A tryptophan sits on one of the target's helices, a broad aromatic surface in a site that also holds phenylalanines, a histidine and charged side chains. The target is an AraC family transcriptional regulator from an unclassified Marinobacter, or possibly one domain of it, and the binder is a nanobody.

Target sequence: MLLLLIQLLHERHGQKLNLDRRVSAAKQFLDDNFHRKITTMELSALAHLSTRQLNDLFRNQVGMTPHQYLTELRMKESWRLLEQSDLNIQRIADAVGYASLSSFSDRFARHFGKSPRYFRRKPE

Starting nanobody: QVQLQESGGGLVQAGGSLRLSCAASGRAFFLYASGWFRQAPGKEREFVAAISAGGDATYDADSVKGRFAISRDNAKNTVYLQMNSLKPEDTAVYYCAANDPLNLRLSEEGAAYWGQGTQVTVSS

A model of the two together, with the target as the first chain:
Amino acid sequence: MLLLLIQLLHERHGQKLNLDRRVSAAKQFLDDNFHRKITTMELSALAHLSTRQLNDLFRNQVGMTPHQYLTELRMKESWRLLEQSDLNIQRIADAVGYASLSSFSDRFARHFGKSPRYFRRKPE
Amino acid sequence: QVQLQESGGGLVQAGGSLRLSCAASGRAFFLYASGWFRQAPGKEREFVAAISAGGDATYDADSVKGRFAISRDNAKNTVYLQMNSLKPEDTAVYYCAANDPLNLRLSEEGAAYWGQGTQVTVSS
């Protein structure tokens, strides 16, 4: 069952998005640009808020800061690439916006409990 | 395909502590945000706390902020709720839930998976 997808569609269709327009803009920007370096300055400028104001408002409506959201988004996408592609781990790190393979691998292991190489060596 | 099982409930004196566990089985629990809801007799089920898939972001209901701490260990497929300074008002059945990893503002209607609940009773 695709309950997570159904929930997302339900939140968009049945209850209308209650996100502040500035939060929505920042969220969309993160969704579209997570593959590259994103600075706090460009997010703040996009939202017309200070970094503090954006972090507070975004956390209030999404439950996490923009940086935390970006990390979750990158890790979700890295898992998808690891499962659904033949890209090597360096290419996956590049594709989700990490400049350093070691930084990517460390974050991935913290997030998923094991390194990317571990999951590539388990063929299931 | 995720099955959730709560444990750690029981009877405790006011001011005491309990730690709830939510053990997950099935594929890829680490892909989901997770959280706790509770339902007291005669009341609607209410949100308690949520944690991001990676474990770095948490979001707590105001009624438990500063007293409860949610955490997770993705290597063990387990989410925890440490409950301190318990009050009689915390008496309820506590349910573990799992949901979309990109929004910690969990809703009862949006949760993809639920456990069966564990009773917490706080005596005065």

Every structure and binding effect here is computed, not measured. Numbering runs sequentially along each chain and follows no antibody scheme.

Initially, the nanobody's CDR1 loop lies on that tryptophan, W79. CDR2 meets the target's Q68 and E72, while CDR3 reaches the target's N60 to G63 and tucks L102 against its Y69, E72, L73 and K76. Each variant changes the incumbent, meaning the best design so far, and is compared with it.

## Variant 1: F30G/A53G

In CDR1, F30 packs against the target's W79, F112 and F119. In CDR2, A53 only grazes the target's E72 and H111. If we swap in F30G/A53G, does the binder hold onto the target any differently?

Prediction: Yes, it holds on better, and this becomes the incumbent. The pose shifts, and the backbones of G30 and G53 hydrogen-bond to the target's H111 and E72, respectively. The binder's R27 and A28 now cover W79. Shedding side chains may let both loops approach more closely, though neither change can be credited alone.

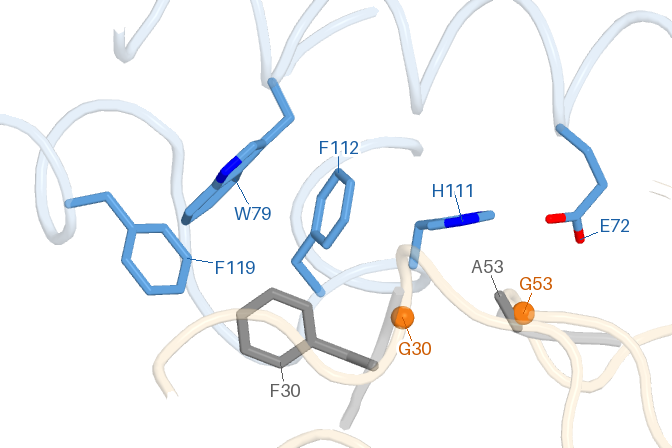
F30G/A53G near E72, W79, H111, F112 and F119, with old side chains gray, new ones orange and target residues blue. The close-ups each come from a single predicted structure, whose polar contacts are dashed; the text counts only contacts that most of the models share.

## Variant 2: G30Q/L31P

G30 bonds through its backbone to the target's H111, and L31 rests on the target's W79 and F112. How would G30Q/L31P change the interaction?

Prediction: It would weaken it greatly. In a shifted pose, Q30 lies against W79 and F112, and P31 against H111 and F112. Position 30 loses its hydrogen bond, and the binder's R27 and A28 leave W79. The added side chain, the rigid proline or both probably disturb how CDR1 sits.

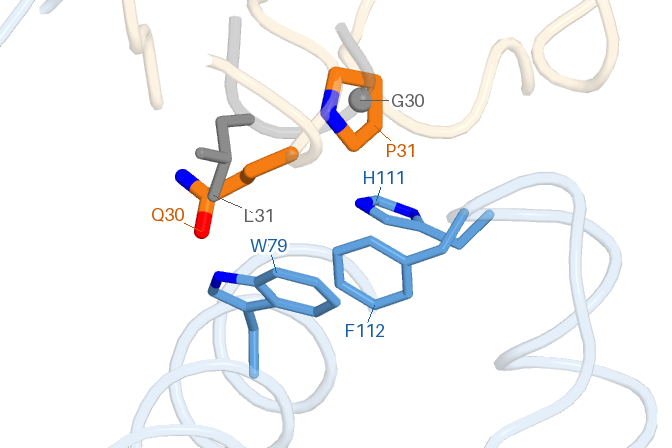
G30Q/L31P by the target's W79, H111 and F112, with the old binder laid onto the new pose.

## Variant 3: L104I

L104, in CDR3, now only brushes the target's V62, G63 and M64. Would the binder bind better or worse after L104I?

Prediction: Better, and the change is kept. The pose adjusts and I104 packs against G63. Isoleucine branches nearer the backbone than leucine does, which may suit the shallow surface of a target glycine.

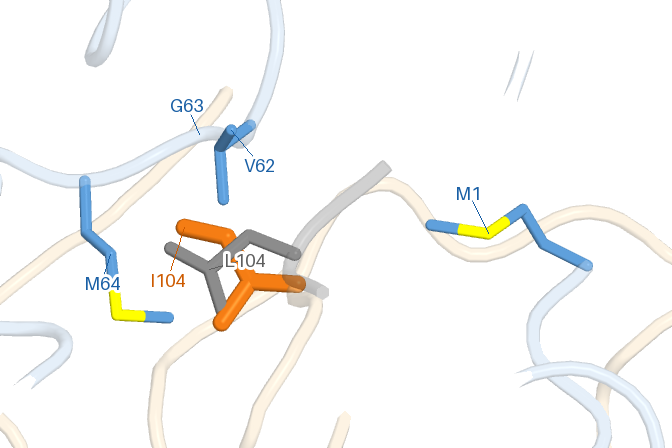
L104I beside the target's V62, G63 and M64.

## Variant 4: N99M

N99, in CDR3, makes only glancing contact with the target's L2 and L4. With N99M swapped in, does the binder hold on any differently?

Prediction: Not really; it is about the same, so the incumbent stays. M99 finds no steady partner. The pose moves, bringing the binder's Y59 to the target's G63 and the binder's A75 to the target's K114, while A57 leaves the target's M64. Position 99 seems to contribute little directly.

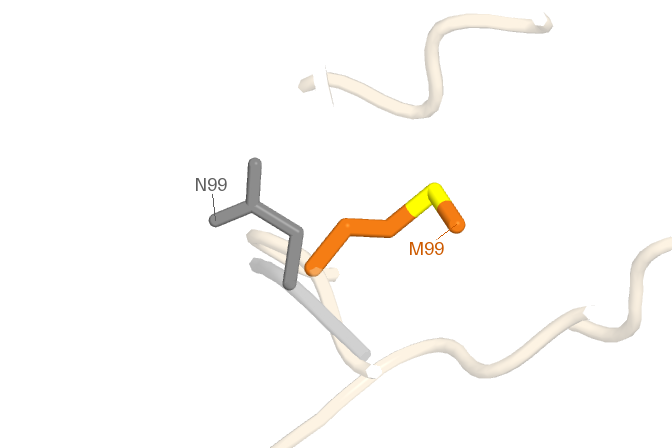
N99M, with the old binder laid onto the new pose and no target residue close enough to draw.

## Variant 5: P101M/G110D

In CDR3, P101 skims the target's M64, E72 and K76, while G110 has no lasting contact. What would P101M/G110D do to the interaction?

Prediction: It would strengthen it, and both changes carry forward. D110 forms a salt bridge with the target's K16, while M101 merely grazes K76. As the pose shifts, the binder's D100 hydrogen-bonds to K76, and N103 engages the target's Q61 and V62. The new charge pair may help, as may freeing the loop from proline, but the two are not tested apart.

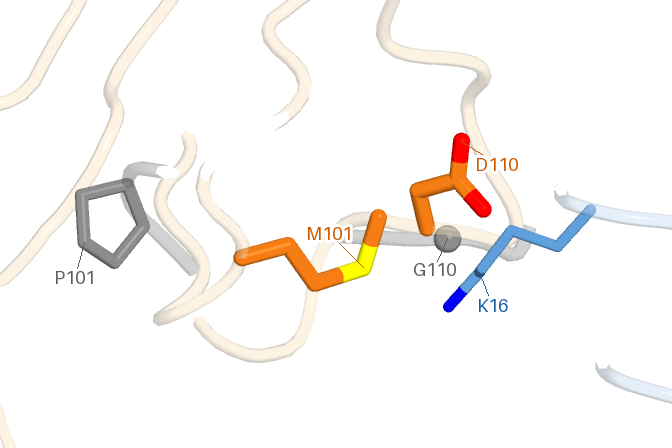
P101M/G110D and the target's K16, with the old binder laid onto the new pose.

## Variant 6: G30I/G54A

The backbone of G30 bonds to the target's H111, and that of G54, in CDR2, to the target's E72. Is binding better or worse after G30I/G54A?

Prediction: Much worse. I30 packs on the target's W79 and F112 but gives up the H111 bond, and the binder's A28 leaves W79. A54 keeps its E72 bond and touches H111, while the binder's D56 ends up near the like-charged E72. The added packing apparently cannot repay these disturbances.

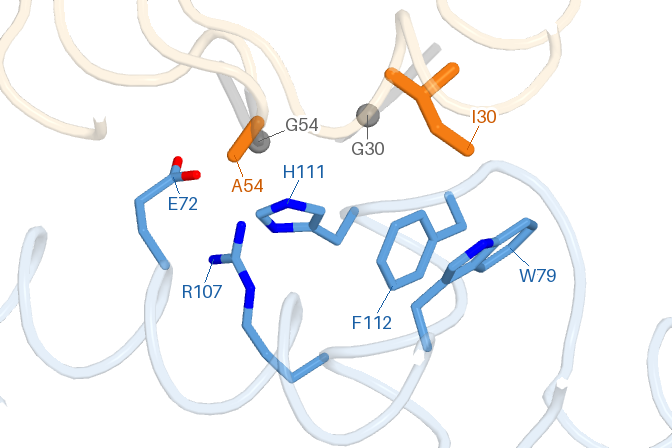
G30I/G54A among the target's E72, W79, R107, H111 and F112.

## Variant 7: R27I/S52K

R27, in CDR1, lies against the target's W79 and F119 and forms a salt bridge with its E124. S52, in CDR2, hydrogen-bonds to the target's E72. Does swapping in R27I/S52K alter the binder's hold?

Prediction: Yes, it loses hold badly, and no reliable pose emerges. Isoleucine cannot replace the salt bridge. Lysine complements E72 in charge but may be too long for the serine's place. Either change could be responsible.

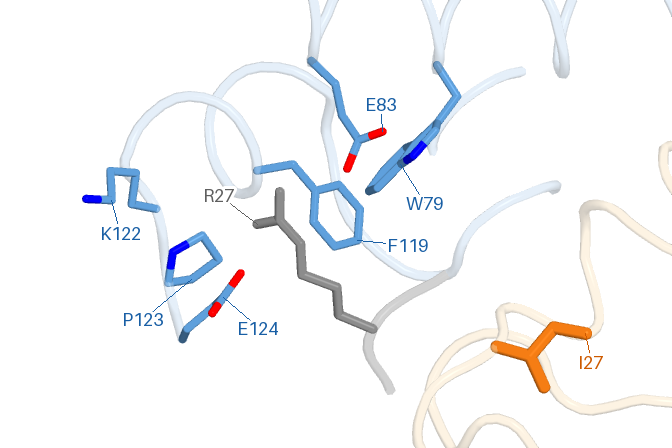
R27I near the target's W79, F119 and E124, with the variant laid onto the earlier design's pose.

## Variant 8: I104Q/D110Q

I104 rests on the target's G63 and shares a backbone hydrogen bond with its V62. D110 pairs with the target's K16. How would I104Q/D110Q affect the interaction?

Prediction: It would weaken it. The pose shifts, neither glutamine makes steady contact, and the binder's N103 lets go of the target's Q61 and V62. Glutamine offers neither isoleucine's compact nonpolar shape nor aspartate's charge, so CDR3 probably loses support.

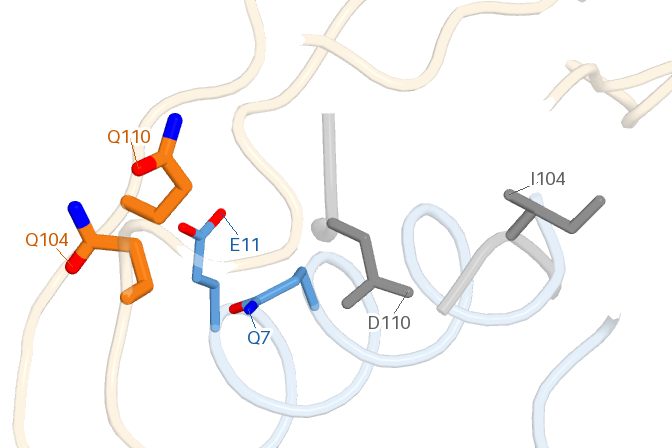
I104Q/D110Q with the target's Q7 and E11, the old binder laid onto the new pose.

## Variant 9: G55S

G55, in CDR2, is only just in contact with the target's E72. Would the binder bind better or worse after G55S?

Prediction: Far worse, with no dependable placement on the target. The glycine's slight contact does not explain this. The loop may need a backbone conformation that glycine adopts easily, or may lack room for even a serine.

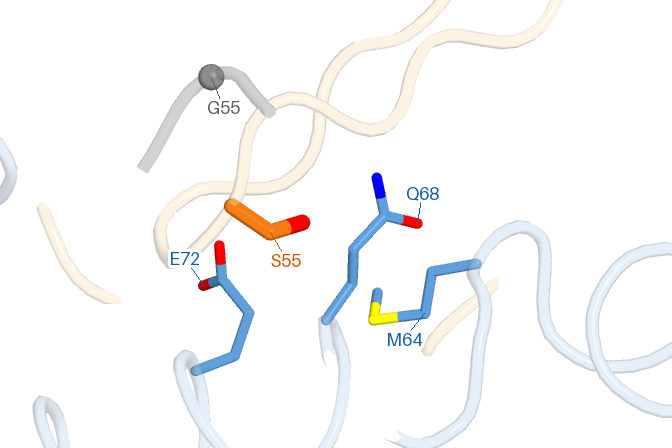
G55S near the target's M64, Q68 and E72, with the variant laid onto the earlier design's pose.

## Variant 10: S52F/A57F

In CDR2, S52 hydrogen-bonds to the target's E72, and A57 sits against the target's M64. If we swap in S52F/A57F, does the hold change?

Prediction: Yes, it becomes much weaker, and the pose is uncertain. Phenylalanine cannot supply serine's side-chain hydrogen bond, and the aromatic rings probably crowd a loop that lies close to the target.

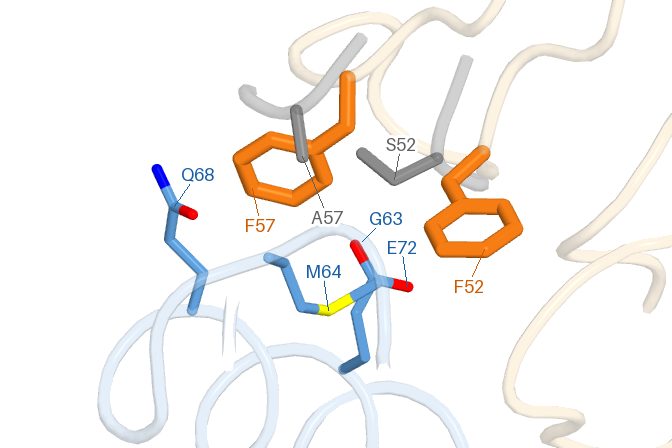
S52F/A57F beside the target's G63, M64, Q68 and E72.

## Variant 11: G30D/A57L

G30 has its backbone bond to the target's H111, and A57 touches the target's M64. How would G30D/A57L change the interaction?

Prediction: It would weaken it severely, leaving no trustworthy pose. Aspartate would bring a charge beside an aromatic patch, and leucine may overfill the alanine's space. Their effects cannot be separated.

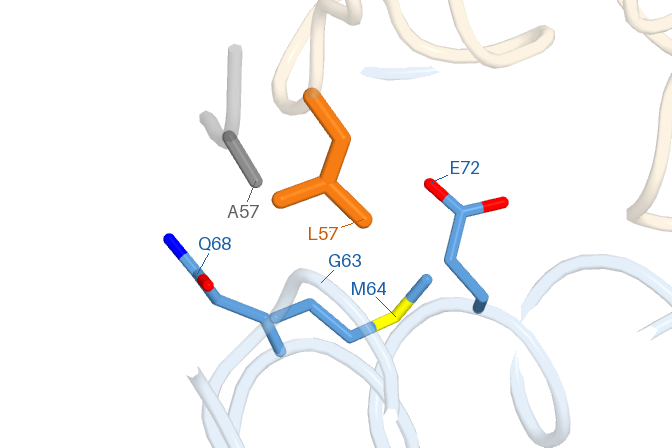
A57L beside the target's G63, M64, Q68 and E72.

## Variant 12: D56R/D110N

D56, in CDR2, forms a salt bridge with the target's R107 and a backbone bond to its Q68. D110 pairs with the target's K16. Does the binder fare better or worse with D56R/D110N?

Prediction: Worse. R56 puts a positive charge near R107, and N110 has no steady contact. Both salt bridges disappear, which suggests that these basic target residues favor acidic partners.

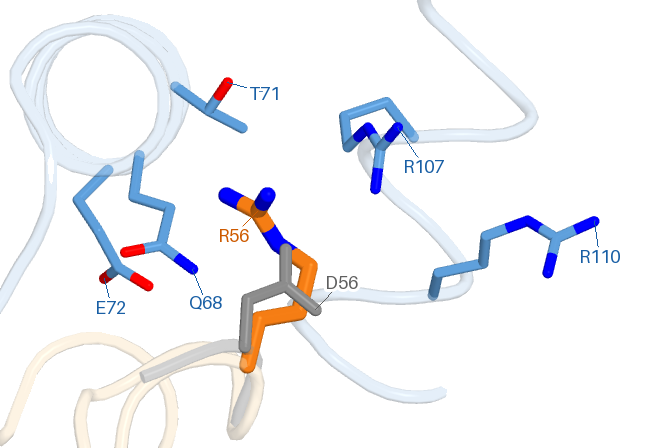
D56R near the target's Q68, E72, R107 and R110.

## Variant 13: G53F/D110S

G53 bonds through its backbone to the target's E72, and D110 bridges to the target's K16. With G53F/D110S in place, does the binder hold on differently?

Prediction: Yes, far more weakly, and it has no convincing pose. A ring at position 53 probably obstructs the approach to E72, while serine removes the charge that meets K16.

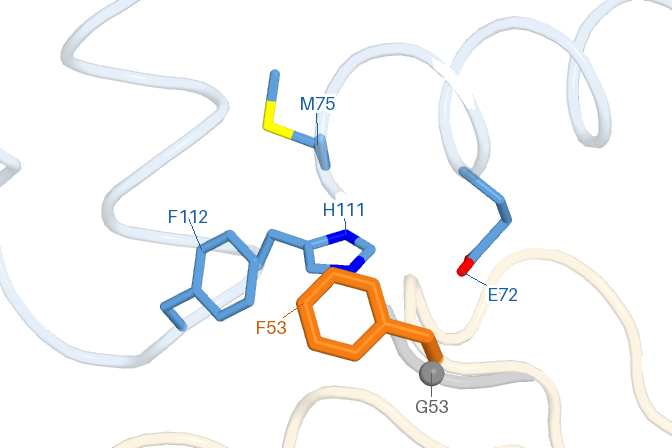
G53F near the target's E72, H111 and F112, with the variant laid onto the earlier design's pose.

## Variant 14: G54E/T58D

In CDR2, the backbone of G54 bonds to the target's E72, while T58 hardly reaches the target's G63. What would G54E/T58D do to the interaction?

Prediction: It would weaken it sharply, and the binder cannot be placed with confidence. Glutamate at 54 would add bulk and like charge beside E72, a plausible cause, although T58D may contribute.

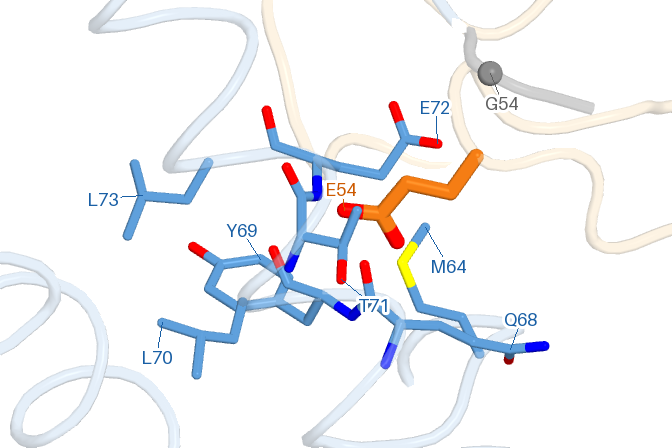
G54E near the target's Q68, Y69 and E72, with the variant laid onto the earlier design's pose.

## Variant 15: G53D/D110S

The incumbent's G53 hydrogen-bonds to the target's E72, and its D110 pairs with the target's K16. Would binding be better or worse after G53D/D110S?

Prediction: Much worse. D53 keeps the backbone bond and gains a salt bridge with the target's K76, but presses its negative charge against E72. S110 only grazes the target's Q15, and the binder's L102 loses contact with E72. Repulsion, crowding and the missing K16 pair likely outweigh the new bridge.

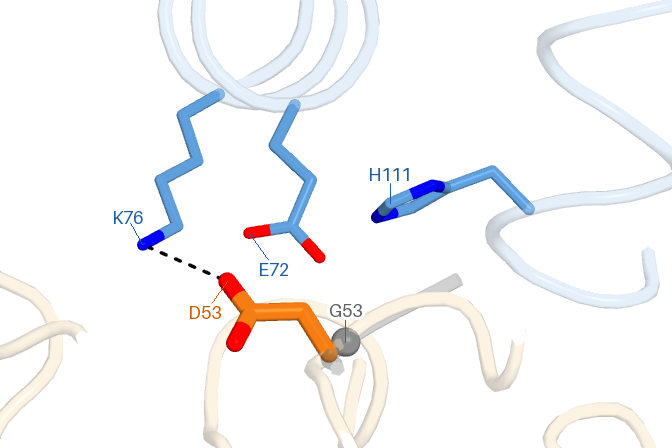
G53D among the target's E72, K76 and H111.

## Variant 16: A28V/I104Y

A28, in CDR1, rests on the target's W79. I104 packs on the target's G63 and bonds to its V62 backbone. If we swap in A28V/I104Y, is the hold any different?

Prediction: Yes, it weakens. V28 extends to the target's F112 and F119, and Y104 covers G63 and M64. However, the V62 bond is lost, and the binder's R27, L31 and N103 each give up contact. The larger side chains seem to displace their neighbors.

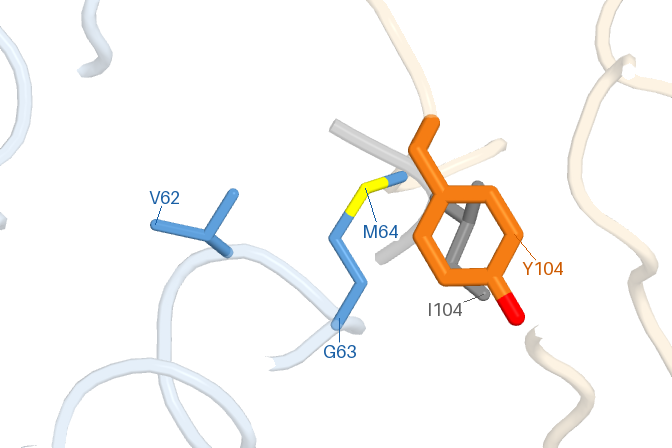
I104Y beside the target's V62, G63 and M64.

## What does this target want?

The best design is variant 5, which carries F30G/A53G/L104I/P101M/G110D. It is predicted to bind far better than the start, with a confidently modelled interface.

Final nanobody: QVQLQESGGGLVQAGGSLRLSCAASGRAFGLYASGWFRQAPGKEREFVAAISGGGDATYDADSVKGRFAISRDNAKNTVYLQMNSLKPEDTAVYYCAANDMLNIRLSEEDAAYWGQGTQVTVSS

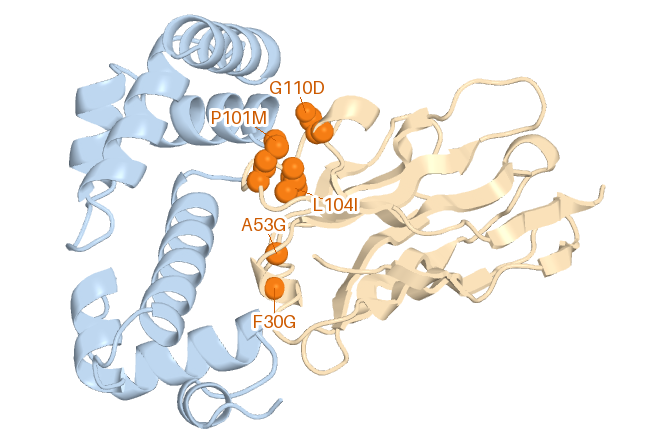
The final complex, with the target pale blue, the binder pale orange and side chains that differ from the start as orange spheres.

The predictions favor a small, close-fitting CDR2. Around the target's E72, that means serine at 52 and glycines at 53 and 54 for hydrogen bonding, with glycine at 55 and alanine at 57. In CDR1, they favor glycine at 30, bonded to the target's H111, while R27, A28 and L31 cover the target's W79.

In CDR3, L102 supplies nonpolar packing on the target's Y69 and L73. Isoleucine is the preferred residue tried at 104, and with N103 and R105 it holds the target's N60 to G63. Complementary charges complete the modelled interface: binder R27 with target E124, binder D56 with target R107, and binder D110 with target K16.

The predictions disfavor added bulk in CDR2 or at 30, acidic side chains beside the target's E72, and loss of those salt bridges. Only the preferences for I104 and G55 rest on single changes; the others are inferred from paired changes and modelled contacts.